The target was the PTS system glucose-specific EIICBA component from Eubacteriales, possibly a single domain of it.

Target sequence: MRKKYQPHISSDHILAPIDGRVVSLIAVPDRVFSSLMLGDGLAIKPTSETYYAPCDARVTVIASSRHSIGLTLFNGAEMLMHIGLNSDQLHGEGIISHVKIGDKVKQGDPLITIDFQVFNAHQIDPLTPIVIINSDKYPLKNKTHLTHVKAKESILFTF

Starting minibinder sequence: GILVYITDDQLSAILRNFRQYFERTFSPDEIDRIIDDIRDFFRKYAIREDNGYTFDLDDLDYLGFLDEEQRELLREAFSVLRID

Backbone model:
Amino acid sequence: MRKKYQPHISSDHILAPIDGRVVSLIAVPDRVFSSLMLGDGLAIKPTSETYYAPCDARVTVIASSRHSIGLTLFNGAEMLMHIGLNSDQLHGEGIISHVKIGDKVKQGDPLITIDFQVFNAHQIDPLTPIVIINSDKYPLKNKTHLTHVKAKESILFTF
Amino acid sequence: GILVYITDDQLSAILRNFRQYFERTFSPDEIDRIIDDIRDFFRKYAIREDNGYTFDLDDLDYLGFLDEEQRELLREAFSVLRID
């Protein structure tokens, strides 16, 4: 019998995609994110280099420089992970995608790997906003109180 | 230019956030007009997809009713959704 649990039917538990320190979205030094124009969420200042799928989803967007990845969750929520601030300036250097547009991913699948040496060399902050663009239809609940999260283990928020 | 894909739900949500952002600057009637003009922009210059729109960021230059700072803010917001 194929076993069913929350992440496979409708993900209401969003796991941290990367190890790091949690930053409130309104504290992100980018007015588009801090004004909530792209929805509610959190940010993570990463301490590791690989981002993993926070839930089961379909990959709907990968920016040409791979600095942004969009996921459509099976409940209809539209998640955006923006890899670093002003990281489009890297033109893809130091950012490797493990997925393609159209891929279905399961919670814990690798998505993106970054190179901290490249980010540091270009003085690019790897701070990563994670937002639900349609959060008015899919309100976030139980945002983590943890100051530090672990990829694939810590719950970042629920729906 | 740079192509953006935006779903109907994303566009609706962004426009609601845009309304809140401009409430300190514009009257409700002015905001309604601005939102309607943005929706007309999508009808005129965007490609209708099954669940949303694809459009070129450069076409935002056709939004003449907003000042340049407001257009740049909209460009910044939509550029996060770029697909190439």

All structures and outcomes described here came from a predictive model rather than from measurement, and real binding may differ.

The first step put glycine in place of Arg16, a residue in the binder's first helix that lay against the target's Asp136 and formed a salt bridge with it. The modelled interaction got weaker. Gly16 made no lasting contact with the target. Losing the side chain may have mattered, but glycine also loosens a helix, so the salt bridge alone could not be blamed.

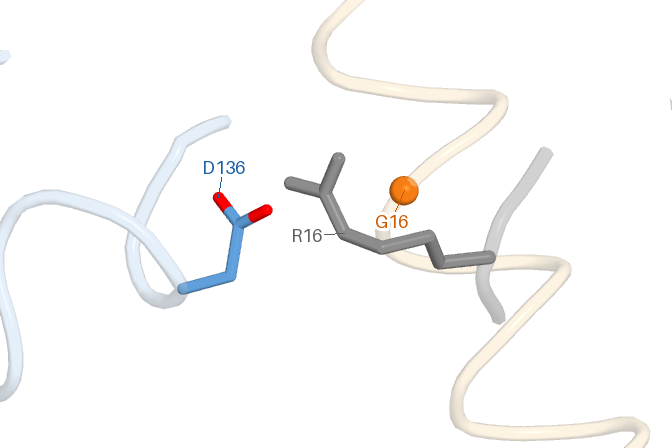
Glycine in place of the binder's Arg16 near the target's Asp136, with the old side chain in gray, the new residue in orange and the target in blue. In every panel, a dashed line is a polar contact in that particular model; a bond that most other predictions lack is treated as absent in the text.

Next came asparagine in place of Arg82, a binder loop residue that only grazed the target's Ala63 and His67. Computed binding stayed about level. Asn82 still brushed Ala63, and the binder's Leu73 picked up a contact with the target's Val32. The arginine had probably contributed little in this design, and it was retained.

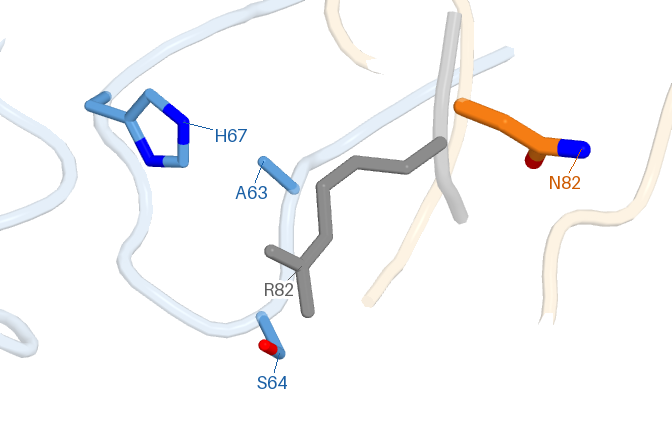
Asparagine in place of the binder's Arg82, with the target's Ala63, Ser64 and His67.

The third step tried leucine in place of Arg16, the binder's salt-bridge partner for the target's Asp136. In silico, this variant performed much like the best design so far, which it did not displace. Leu16 had no charge and hardly reached Asp136, so the salt bridge appeared dispensable. Since leucine and arginine both suit helices, the earlier cost of glycine more likely came from backbone flexibility.

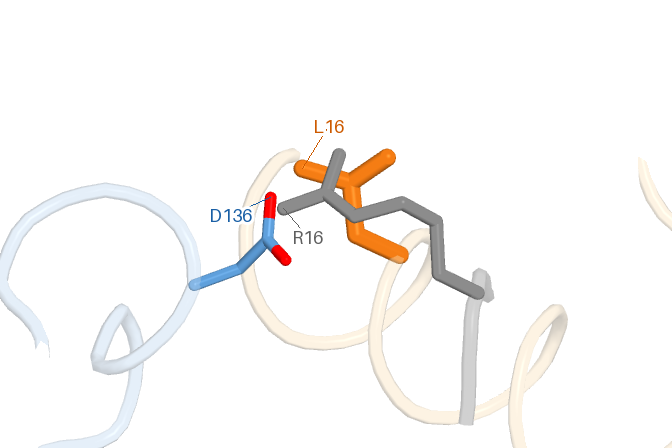
Leucine in place of the binder's Arg16, beside the target's Asp136.

In the binder's fourth helix, glutamine was tried in place of Leu81, which rested on the target's Leu80. The replacement was predicted to destabilize the complex. Gln81 lay against the target's Val61 instead. The binder's Arg82 gained a backbone hydrogen bond with the target's Ser64, while the binder's Val80 lost touch with the target's Phe33. A polar amide was probably a poor substitute for leucine on this hydrophobic surface.

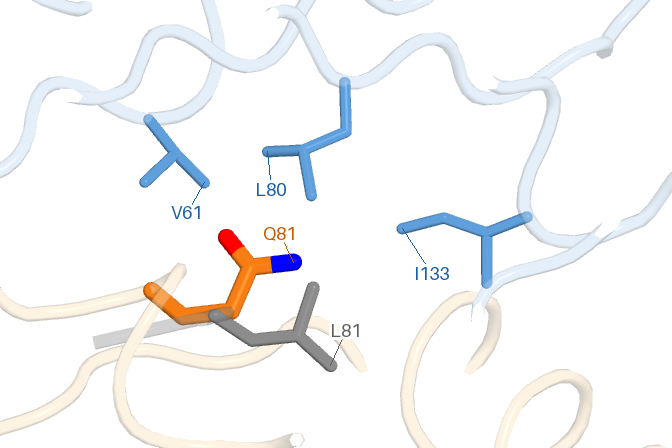
Glutamine in place of the binder's Leu81, with the target's Val61, Leu80 and Ile133.

The fifth step introduced proline in place of Ala77, which sat in the same helix and lightly touched the target's Val32, Met37 and Leu38. This was expected to reduce affinity. Pro77 pressed against Met37 and Leu38, and the binder gained contacts with the target's Val61, Glu78 and Val32. However, the binder's Phe18, Leu73 and Val80 lost their respective contacts with the target's Met37, Arg31 and Leu80. Proline cannot donate a backbone hydrogen bond, so it may have distorted the helix and shifted the interface.

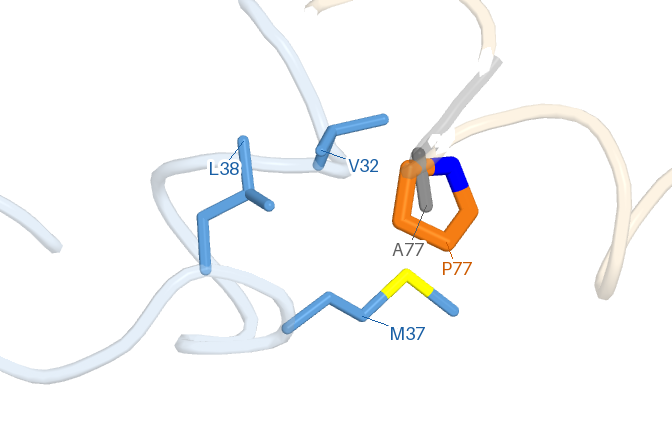
Proline in place of the binder's Ala77, facing the target's Val32, Met37 and Leu38.

Leucine was then tested in place of Ala77, at the same loose contact with the target's Val32, Met37 and Leu38. The modelled interaction was essentially unchanged, and alanine stayed. Leu77 fitted against those residues and the binder's Tyr5 reached the target's Val61, but the binder's Val80 came away from the target's Leu80. Gains and losses may have cancelled. The room available for leucine suggested that proline's drawback lay in its backbone rather than its size.

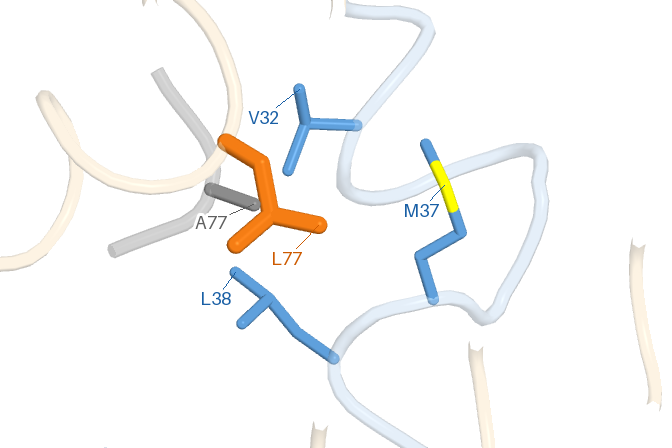
Leucine in place of the binder's Ala77, facing the target's Val32, Met37 and Leu38.

The seventh step placed isoleucine in place of the binder's Val80, which nestled among the target's Phe33, Leu38, Leu80 and His82. No appreciable change in affinity was predicted, and valine was kept. Ile80 held on to Phe33, Leu38 and His82 and exchanged Leu80 for Val32. This largely hydrophobic patch seemed to accept either branched side chain.

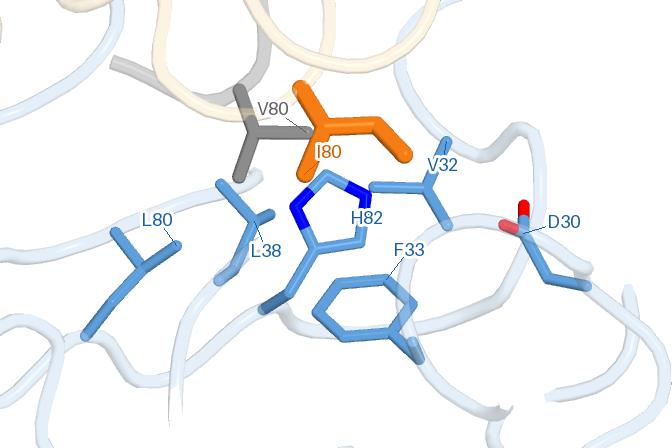
Isoleucine in place of the binder's Val80, with target residues including Val32, Phe33, Leu38, Leu80 and His82.

Back in the first helix, arginine was introduced in place of Ile14, which lay against the target's Leu38 and Ile133. Computed binding fell sharply. The model could not place this variant on the target with confidence, so its contacts could not be interpreted. A long, charged side chain was plausibly hard to accommodate against these nonpolar residues, where it would lose water without finding suitable partners.

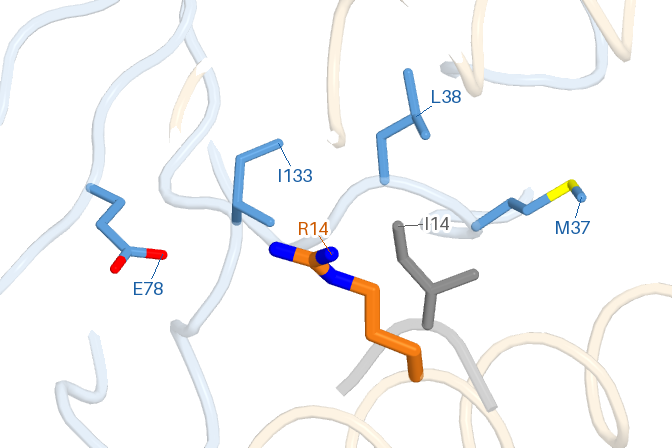
Arginine in place of the binder's Ile14, with the target's Met37, Leu38, Glu78 and Ile133.

The ninth step used lysine in place of the binder's Arg16, whose side chain paired with the target's Asp136. The variant matched the best design so far fairly closely in silico and was not adopted. Lys16 preserved both the packing and the salt bridge. Together with the leucine result, this suggested that the position accepted various helix-friendly side chains, charged or not.

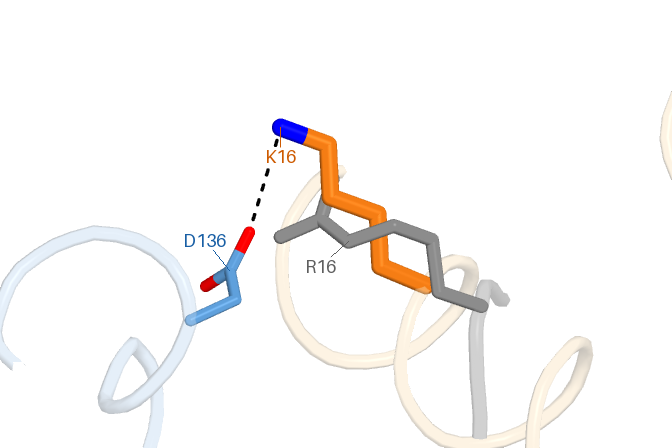
Lysine in place of the binder's Arg16, beside the target's Asp136.

Valine in place of Ala13 followed, at a point where the binder's first helix met the target's Ile133 and Asn134. The variant underperformed in silico. Val13 kept the same neighbors and the binder's Leu81 gained a contact with the target's Leu38, but the binder's Val80 parted from the target's Phe33 and Leu80. Valine branches close to the backbone, and that bulk may have strained the helix or nudged the binder out of position.

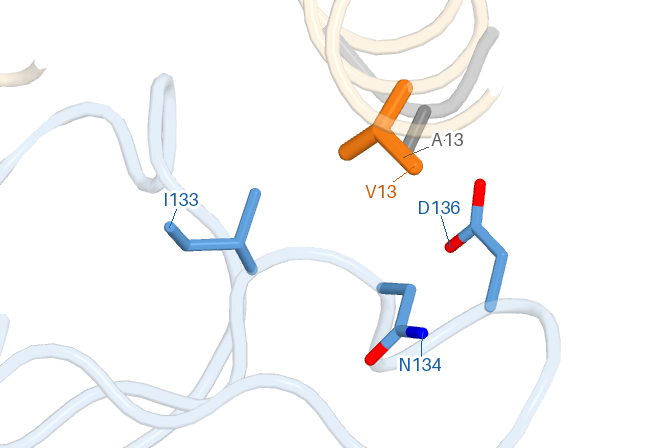
Valine in place of the binder's Ala13, with the target's Ile133, Asn134 and Asp136.

The eleventh step put arginine in place of Asn17, a residue of the binder's first helix that touched the target's Met37 and hydrogen-bonded to its backbone. The modelled interaction became much stronger, and this variant became the best design so far. Arg17 kept those interactions and added hydrogen bonds to the target's Ile133 backbone and to Ser135, along with a salt bridge to Asp136. The binder's Tyr5 settled on the target's Val61, and its Thr7 packed against and hydrogen-bonded to the target's Glu78. The binder's Phe18 eased away from the target's Met37, and its Val80 from the target's Leu80. Arginine's reach and hydrogen-bond donors probably let it tie separate stretches of the target together, with its charge balanced by the aspartate.

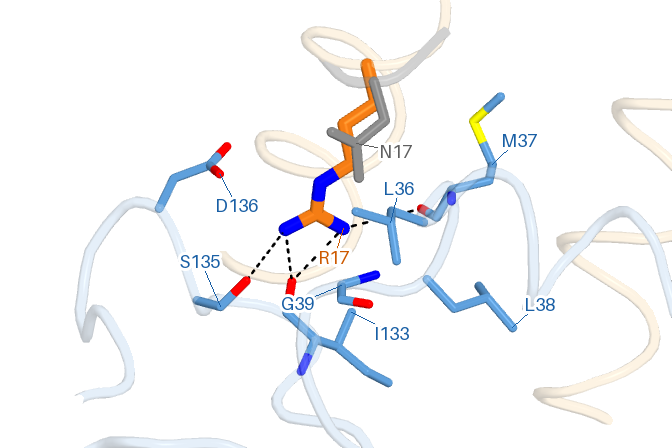
Arginine in place of the binder's Asn17, with target residues including Met37, Ile133, Ser135 and Asp136.

With Arg17 carried forward, isoleucine was tried in place of the binder's Ala13, which now only skimmed the target's Ile133, Asn134 and Asp136. This was predicted to destabilize the complex severely. Ile13 leaned on Asn134, while the binder's Tyr5 and Thr7 lost their hold on the target's Val61 and Glu78. As with valine, a branched side chain seemed to disturb the seating of the binder, so alanine's light contacts did not necessarily mean spare room.

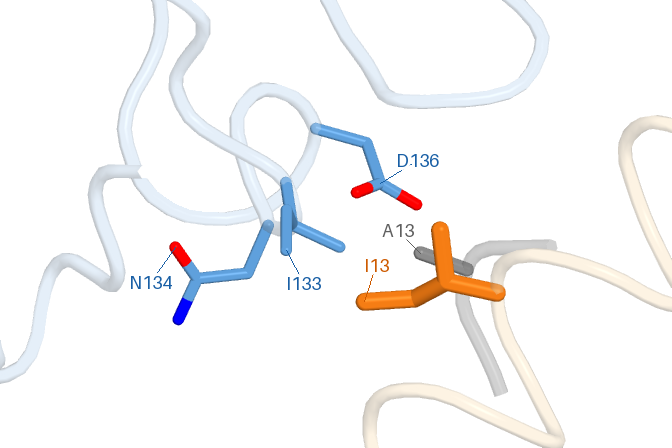
Isoleucine in place of the binder's Ala13, with the target's Ile133, Asn134 and Asp136.

The thirteenth step put serine in place of Asp9 in the binder's first helix. The aspartate hydrogen-bonded to the target's Asn134 and formed a salt bridge with Lys137, but also lay near the like-charged Glu78. Computed binding hardly moved, and aspartate remained. Ser9 kept only the hydrogen bond to Asn134. Relief from repulsion may have offset the lost salt bridge.

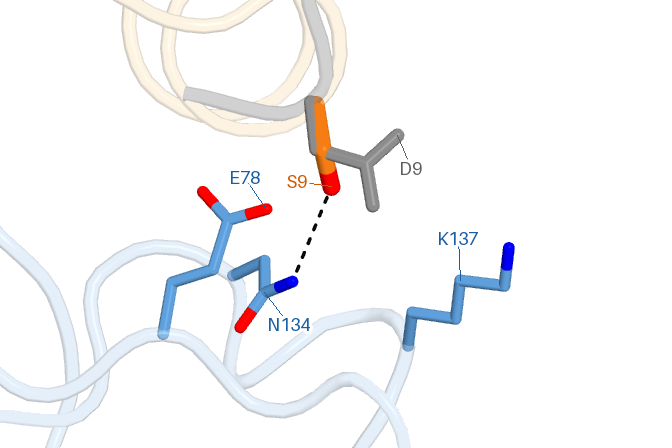
Serine in place of the binder's Asp9, with the target's Glu78, Asn134 and Lys137.

Methionine was next tested in place of the binder's Phe18, a first-helix residue in only marginal contact with the target's Met37. A large reduction in affinity was expected. Met18 made fuller contact with Met37, yet the binder's Tyr5 left the target's Val61 and its Asp9 lost the hydrogen bond to the target's Asn134. The local contact did not explain the decline. The aromatic ring may have supported the binder's own fold and thereby positioned other interface residues.

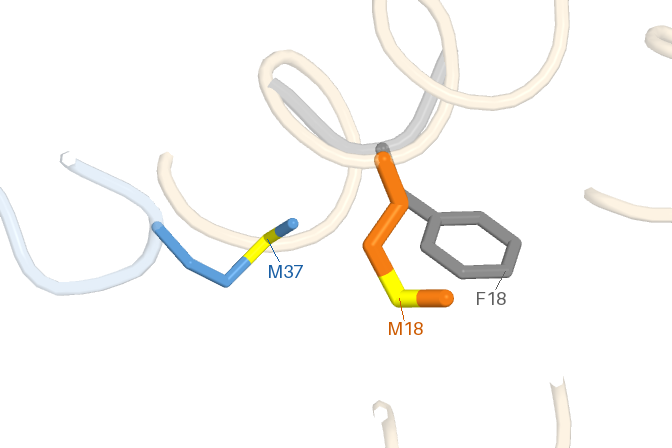
Methionine in place of the binder's Phe18, near the target's Met37.

The fifteenth step introduced leucine in place of Arg71, a residue of the binder's fourth helix with no persistent target contact. The variant outperformed the best design so far in silico and took its place. Leu71 had no persistent target contact either, so the interface offered no explanation. An indirect effect on the binder's helix packing or charge was possible.

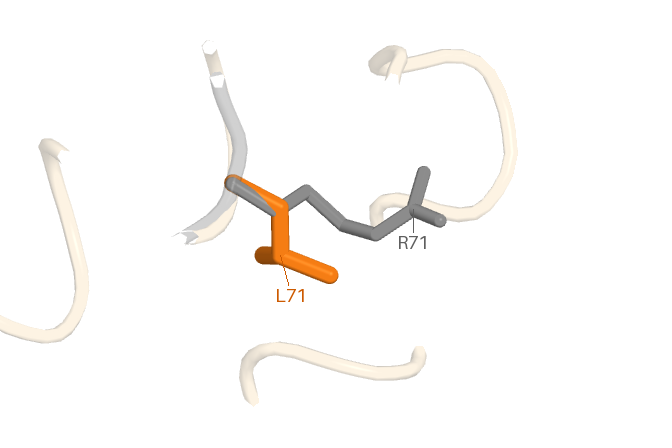
Leucine in place of the binder's Arg71, with no target residue near enough to be shown.

On the design carrying Arg17 and Leu71, serine was again tried in place of the binder's Asp9. Here the aspartate packed against and hydrogen-bonded to the target's Asn134, paired with Lys137 and sat close to Glu78. The modelled interaction was neither clearly stronger nor weaker, so the replacement was not kept. Ser9 again retained just the bond to Asn134, consistent with attraction and repulsion roughly balancing at this position.

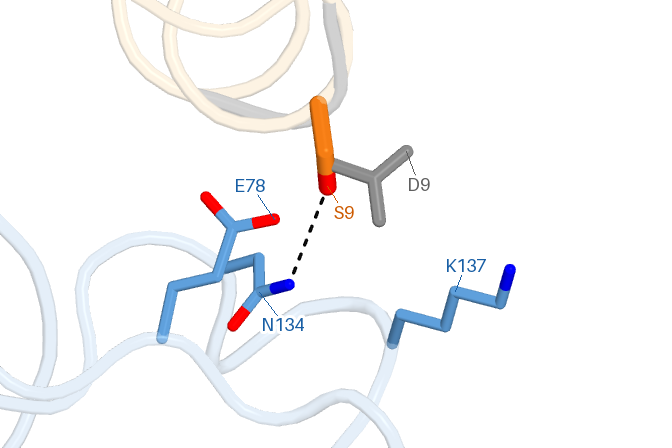
Serine in place of Asp9 in the binder carrying Leu71, with the target's Glu78, Asn134 and Lys137.

The best design overall carried arginine in place of Asn17 and leucine in place of Arg71. It far outperformed the starting binder in silico, and its interface was predicted with confidence.

Final sequence: GILVYITDDQLSAILRRFRQYFERTFSPDEIDRIIDDIRDFFRKYAIREDNGYTFDLDDLDYLGFLDEEQLELLREAFSVLRID

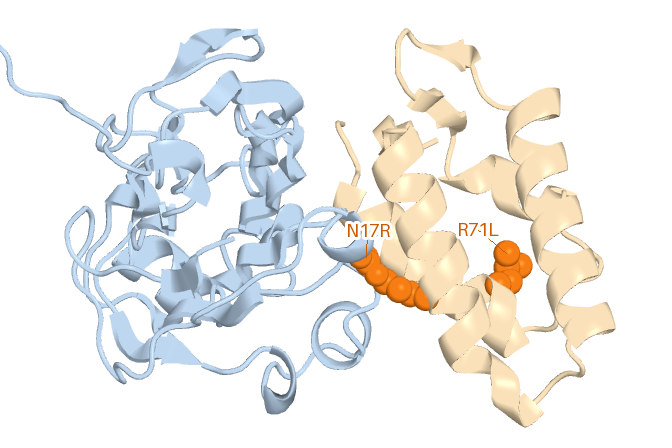
The whole final complex, with the target in pale blue, the binder in pale orange and the side chains that differed from the start as orange spheres.

Taken together, the predictions favored a binder that combined hydrophobic packing with a well-placed polar network. The clearest gain came from arginine at binder position 17, which linked the backbone of the target's Met37 and Ile133 to its Ser135 and Asp136. Nonpolar side chains suited the neighboring surface: isoleucine at binder position 14 against the target's Leu38, valine or isoleucine at 80 against Phe33 and Leu38, and leucine at 81. Alanine was preferred at 13, phenylalanine at 18 and, for unclear reasons, leucine at 71.

Other binder residues completed the final modelled interface, although their own requirements went untested. Tyr5 met the target's Val61, Thr7 and Gln10 hydrogen-bonded to Glu78, and Tyr21 lay on Ser35 and Met37. The binder's Leu73 and Glu76 engaged the target's Arg31, and its Ile83 made a backbone hydrogen bond with Ser64.

The model allowed some freedom in the binder: aspartate or serine at 9, arginine, lysine or leucine at 16, and alanine or leucine at 77. Asparagine was tolerated at 82 in the starting design, though in the final one Arg82 formed a salt bridge with the target's Asp88. The predictions argued against glycine at 16 and proline at 77, both within helices, as well as branched bulk at 13, arginine at 14, methionine at 18 and glutamine at 81.